Side-chain replacements in a minibinder against a Vagococcus HicB antitoxin

The target is a type II toxin-antitoxin system HicB family antitoxin from Vagococcus, possibly a single domain of it.

Target sequence: MKKIYPAVFSEEEAGGYYIQFPDLEGNGTQGDTLEEGLDFASDYLGIVLSDLVEHNESLPKPSNIKDISVKDDEFVTLIEVDLSEYIQDNRLSRTNTNIPVWLKTRAEKQGINFSKLLTEALMNKLEV

Starting binder sequence: QAISARLFEELLEFLLSPGHEDDRLRYRYFWRILKNYLIENFNEEELEEMKALIEEKVDEAKANGSDRELYEFLKFVLIVFKIVIRRLRRRKRQ

All structures and outcomes here are computed predictions, not laboratory measurements.

The first variant is N36W+K82P+R87Q. In binder helix 2, N36 grazes target D32. In helix 4, K82 rests on target I47, while R87 pairs with target E36 and lies against F40. The change is predicted to be strongly affinity-reducing. Q87 keeps F40 but loses the salt bridge, and binder R32 and K35 lose contacts with target Q30. Proline may strain helix 4, though no replacement is isolated. The starting design remains the parent, the best design so far.

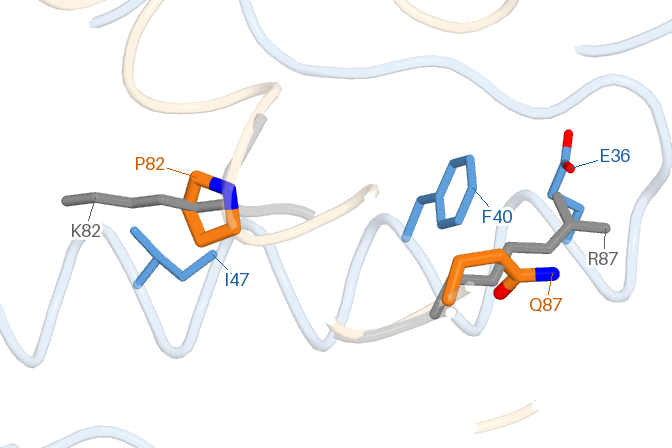
Binder R87Q and K82P by target E36, F40 and I47, with old side chains gray, new ones orange and target residues blue. Throughout, dashed lines are the polar contacts of just the one model drawn; the text follows the consensus of the predictions, so the two can differ.

Next is K35R. This helix 2 lysine hydrogen-bonds to target Q30, forms salt bridges with D32 and E36, and leans on F40. In predicted binding, the advantage goes to the parent. Arginine keeps the salt bridges, but bonds to the Q30 backbone instead, and binder R87 loses target E36. The bulkier head group may fit this spot less well.

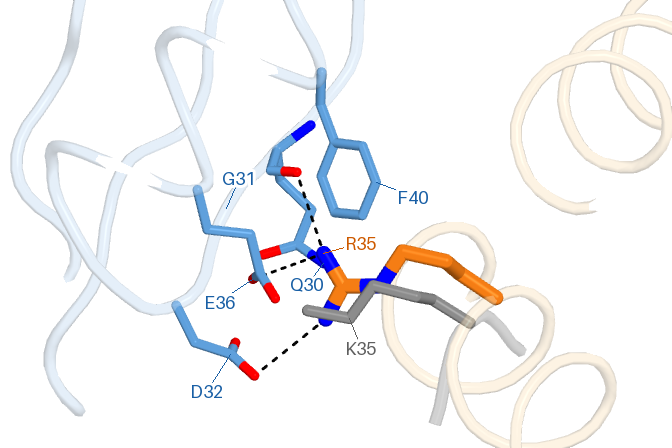
Binder K35R with target Q30, D32, E36 and F40.

R28F replaces a helix 2 arginine that pairs with target E12 and lies against Y18, both on strands. Swapping it in is expected to give a stronger binder. The ring spreads over target E12, Y17, Y18 and Q30, while binder R24 picks up S10 and a salt bridge to E12. This patch seems to suit a broad nonpolar face, with a neighbor supplying the charge. R28F is carried forward.

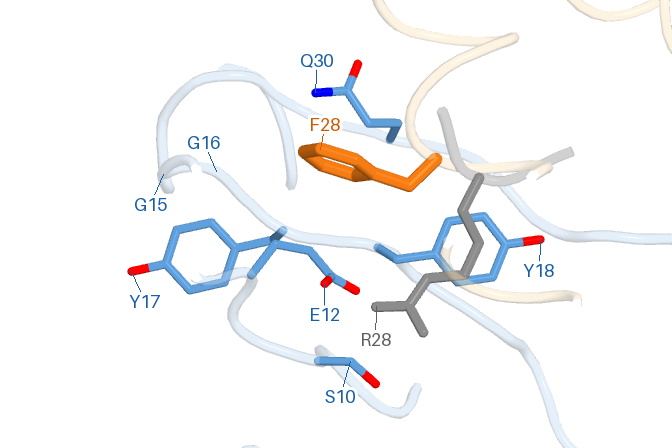
Binder R28F with target E12, Y17, Y18 and Q30.

R24K shortens that helix 2 neighbor, which hydrogen-bonds to target S10, touches Y18 and pairs with E12, D73 and E74. With it, predicted binding holds steady. Lysine retains S10, Y18 and E74, drops the other salt bridges and sits near the like charge of target K71. The full arginine network appears dispensable, but the parent stays.

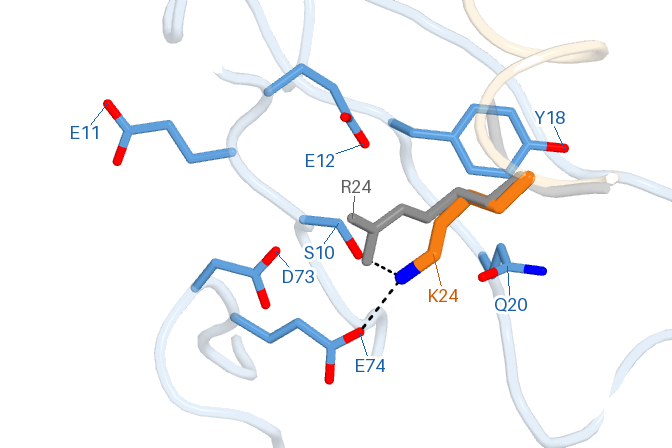
Binder R24K with target S10, E12, Y18, D73 and E74.

R24Y+F28L+K82F alters the arginine facing those target acids, the ring over target Y17 and Y18, and the lysine on target I47. In the modelled complex, this is a strongly affinity-reducing change. Y24 only brushes target Q20 and N27, and L28 holds just Y18, although F82 adds Y86 and Q88. Losing both charge pairing and ring coverage on the strands is a plausible cause, but the effects cannot be separated.

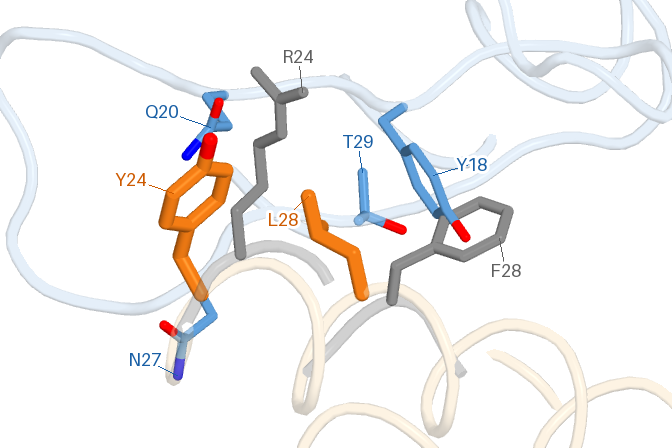
Binder R24Y and F28L by target Y18, Q20, N27 and T29, with the old binder laid onto the new pose.

K35R is tried again, now alongside F28, with the lysine still engaging target Q30, D32, E36 and F40. The variant is predicted to bind more loosely than the parent. Arginine reaches the same residues, yet binder N36 loses its hydrogen bond to target D32, and binder R87 again loses target E36. The larger side chain probably disturbs its neighbors.

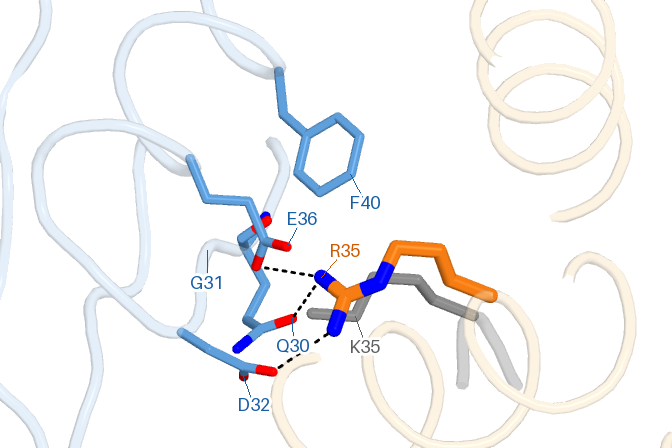
Binder K35R in the F28 background, with target Q30, D32, E36 and F40.

W31F changes a helix 2 tryptophan that hydrogen-bonds to the target G28 backbone and covers T29, Q30 and F40. The computed verdict is affinity-neutral. Phenylalanine gives up the hydrogen bond and keeps the packing, suggesting that the aromatic surface matters more than the indole NH. The parent keeps W31.

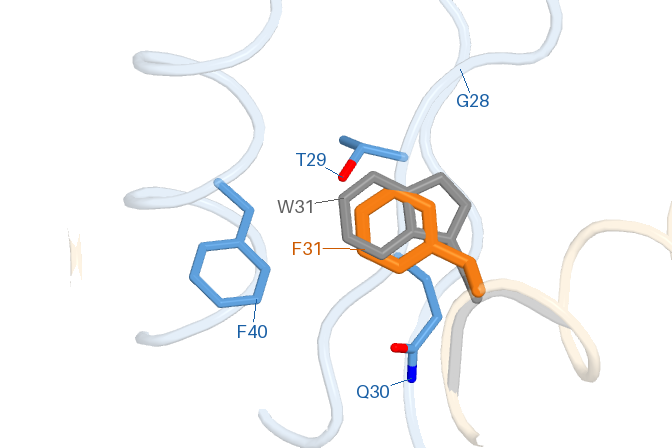
Binder W31F with target G28, T29, Q30 and F40.

R32G+K35R+R86H combines the K35 replacement with two others. In helix 2, R32 bonds to the target G15 backbone, touches Q30 and pairs with D32. In helix 4, R86 pairs with target D43 and lies on Y86. The predicted comparison favors the parent. G32 offers only a backbone hydrogen bond to target Q30, R35 lets go of D32, and H86 touches only Y86. Lost salt bridges and a helix-loosening glycine could contribute, though K35R is unfavorable even alone.

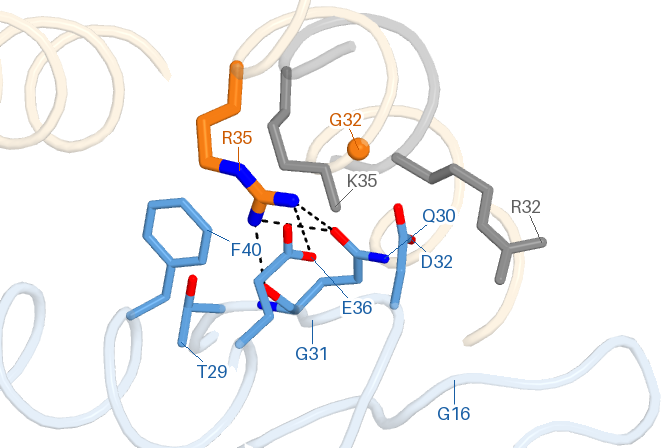
Binder K35R and R32G with target G16, Q30, D32, E36 and F40.

F28H puts a different ring where phenylalanine covers target E12, Y17, Y18 and Q30. The swap is expected to leave a weaker binder. Histidine keeps E12 and Y18 but no longer reaches Y17 or Q30. Together with the arginine comparison, this suggests that the patch prefers a larger, nonpolar ring.

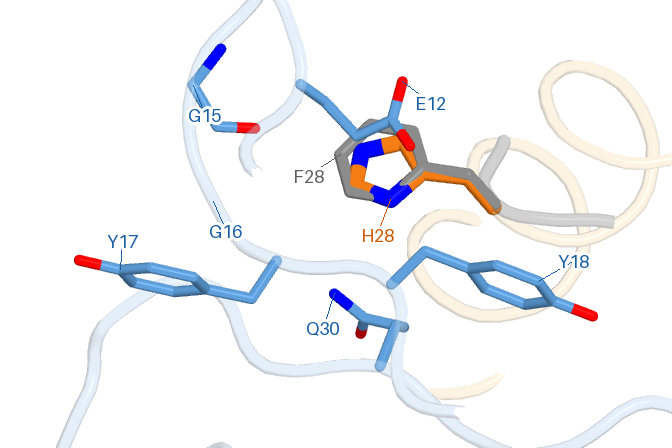
Binder F28H with target E12, Y17, Y18 and Q30.

In Y29F+N36D+R86K, the outgoing helix 2 residues are Y29, which touches target A14, and N36, which hydrogen-bonds to target D32. R86 is the partner of target D43. With these replacements, modelled binding weakens. F29 still touches A14, but D36 sets a negative charge beside target D32, and K86 leaves D43 for the target E85 backbone. Either the repulsion or the missing salt bridge could be responsible.

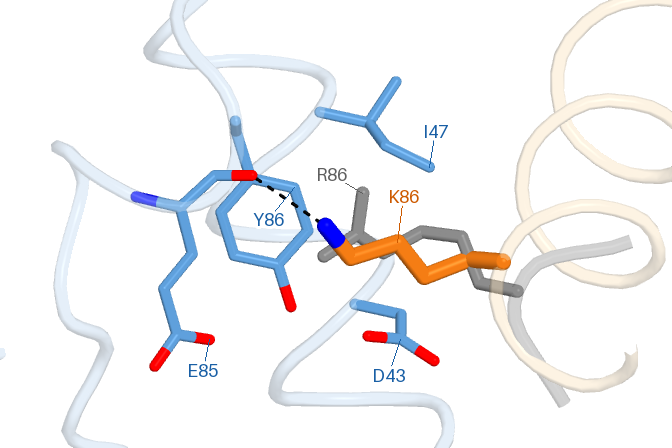
Binder R86K with target D43, I47, E85 and Y86.

K82M removes the charge from the helix 4 residue lying on target I47. For the complex, the change is predicted to be affinity-neutral. Methionine makes the same contact, so the lysine probably serves through its hydrocarbon stem. The parent is unchanged.

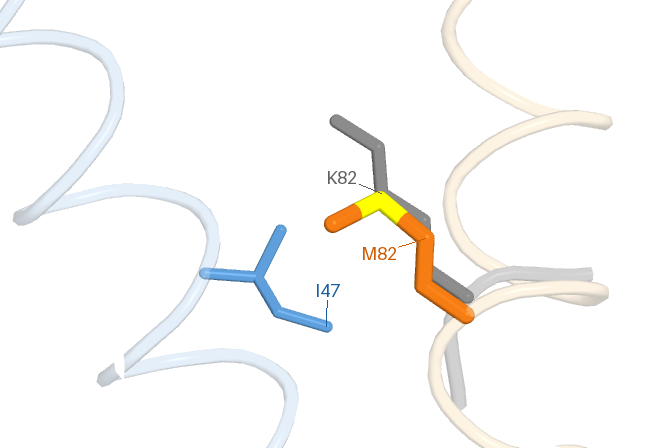
Binder K82M with target I47.

Y27R+F76P+R87Y involves both helices. Binder Y27 lies against target Y18 and N27 and hydrogen-bonds to the latter, F76 in helix 4 also rests on N27, and R87 contacts target E36 and F40. The variant is predicted to bind more tightly than the parent. R27 preserves the tyrosine's contacts, P76 nearly leaves N27, and Y87 keeps F40 without the salt bridge. Binder F28 gains target G16, and W31 settles onto target G28 while leaving F40. Helix 2 may seat better, but the contacts do not clearly explain the gain or credit any one replacement. All three enter the parent.

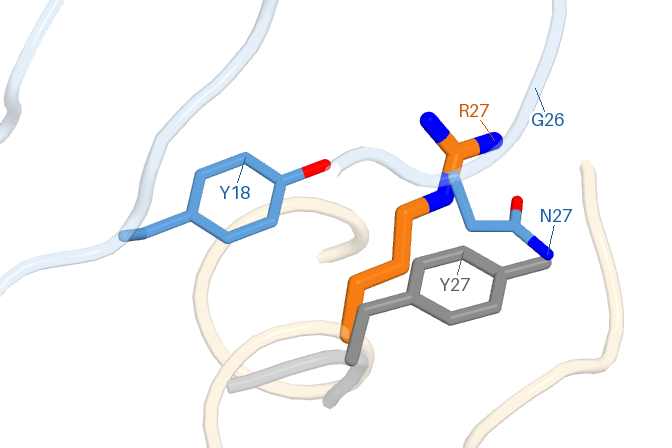
Binder Y27R with target Y18, G26 and N27.

P76S replaces the new proline, which only skims target N27. The predicted effect is affinity-neutral. Serine adds a hydrogen bond to N27 with no evident benefit, so proline itself seems unnecessary here. P76 stays in the parent.

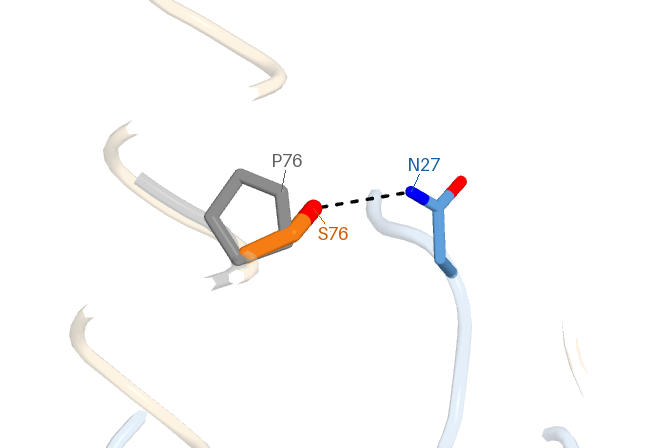
Binder P76S with target N27.

E69A+I79V+R86H lies wholly in helix 4. E69 has no lasting target contact, I79 rests on target Y44, and R86 engages target D43 and Y86. The parent has the advantage in predicted binding. A69 remains out of contact, V79 still meets Y44, and H86 keeps both partners but trades the salt bridge for a hydrogen bond. The lost charge pair is a likely factor, though the smaller valine may also matter.

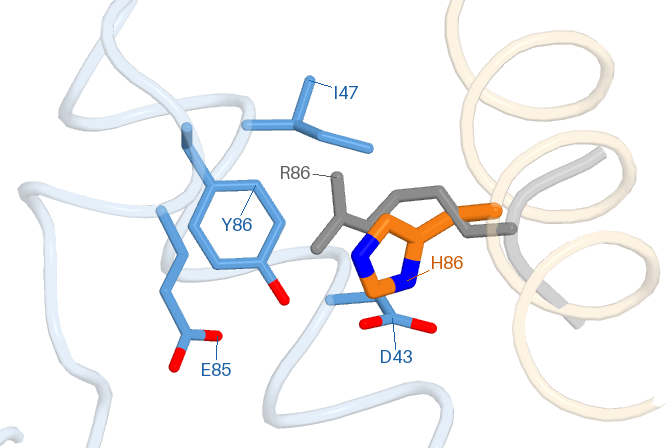
Binder R86H with target D43, I47, E85 and Y86.

W31F+K35R+R86H brings together the positions facing target G28 to Q30, the acids D32 and E36, and D43. Swapping these in is expected to make the binder weaker. F31 loses target G28, H86 again lacks the salt bridge, and binder R32 and N36 lose their hydrogen bonds to target G15 and D32. The earlier single replacements point to K35R more than W31F, and the share of R86H is unknown.

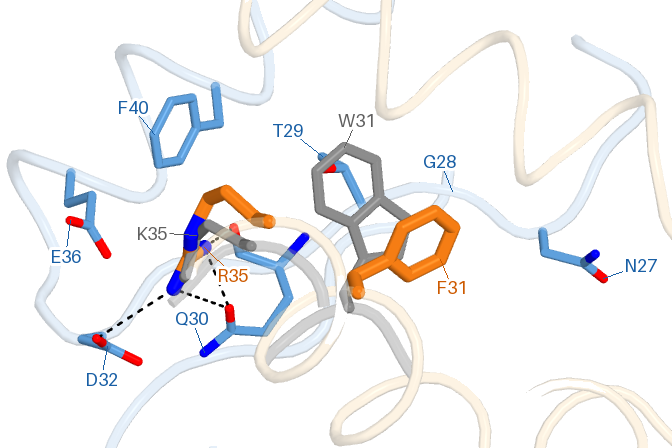
Binder K35R and W31F with target G28, T29, Q30, D32, E36 and F40.

E72Q neutralizes a helix 4 glutamate that makes no persistent contact with the target. Predicted binding stays about the same. Glutamine makes no lasting contact either, as fits a position outside the interface, and the parent stands.

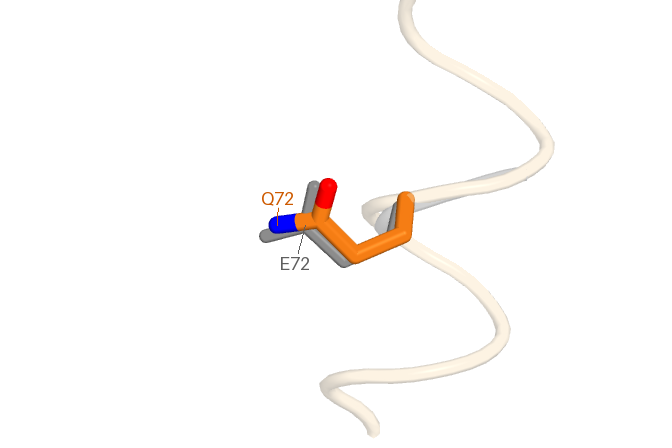
Binder E72Q, with no target residue near enough to be drawn.

The best design overall is the start plus Y27R+R28F+F76P+R87Y. It is predicted to bind better than the starting design, through a confidently modelled interface.

Final binder sequence: QAISARLFEELLEFLLSPGHEDDRLRRFYFWRILKNYLIENFNEEELEEMKALIEEKVDEAKANGSDRELYEFLKPVLIVFKIVIRYLRRRKRQ

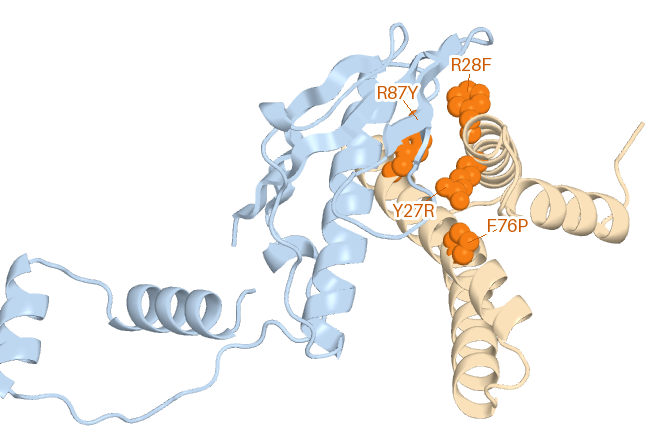
The whole final complex, with the target pale blue, the binder pale orange and side chains that differ from the start as orange spheres.

The predictions favor a binder whose helix 2 lays aromatic rings on the target's strands and whose helix 4 packs along the target helix bearing F40, D43, Y44 and I47, with positive charges meeting the surrounding acids. The clearest preferences are phenylalanine at binder position 28, over target Y17 and Y18, and lysine at 35, by target Q30, D32 and E36. Binder position 31 accepts tryptophan or phenylalanine, 24 arginine or lysine, and 82 lysine or methionine. R27, P76 and Y87 are favored as a set, with serine also acceptable at 76.

Binder I79 and I83 supply nonpolar packing, and R90 pairs with target D43, but none is tested alone. Keeping R86 against target D43, and R32 and N36 by target D32, looks prudent, although that evidence comes from combined replacements. The predictions argue against arginine at binder position 35 and arginine or histidine at 28. More tentatively, they disfavor an acid at 36, glycine at 32, proline at 82, and losing the charge at 24 together with the ring at 28.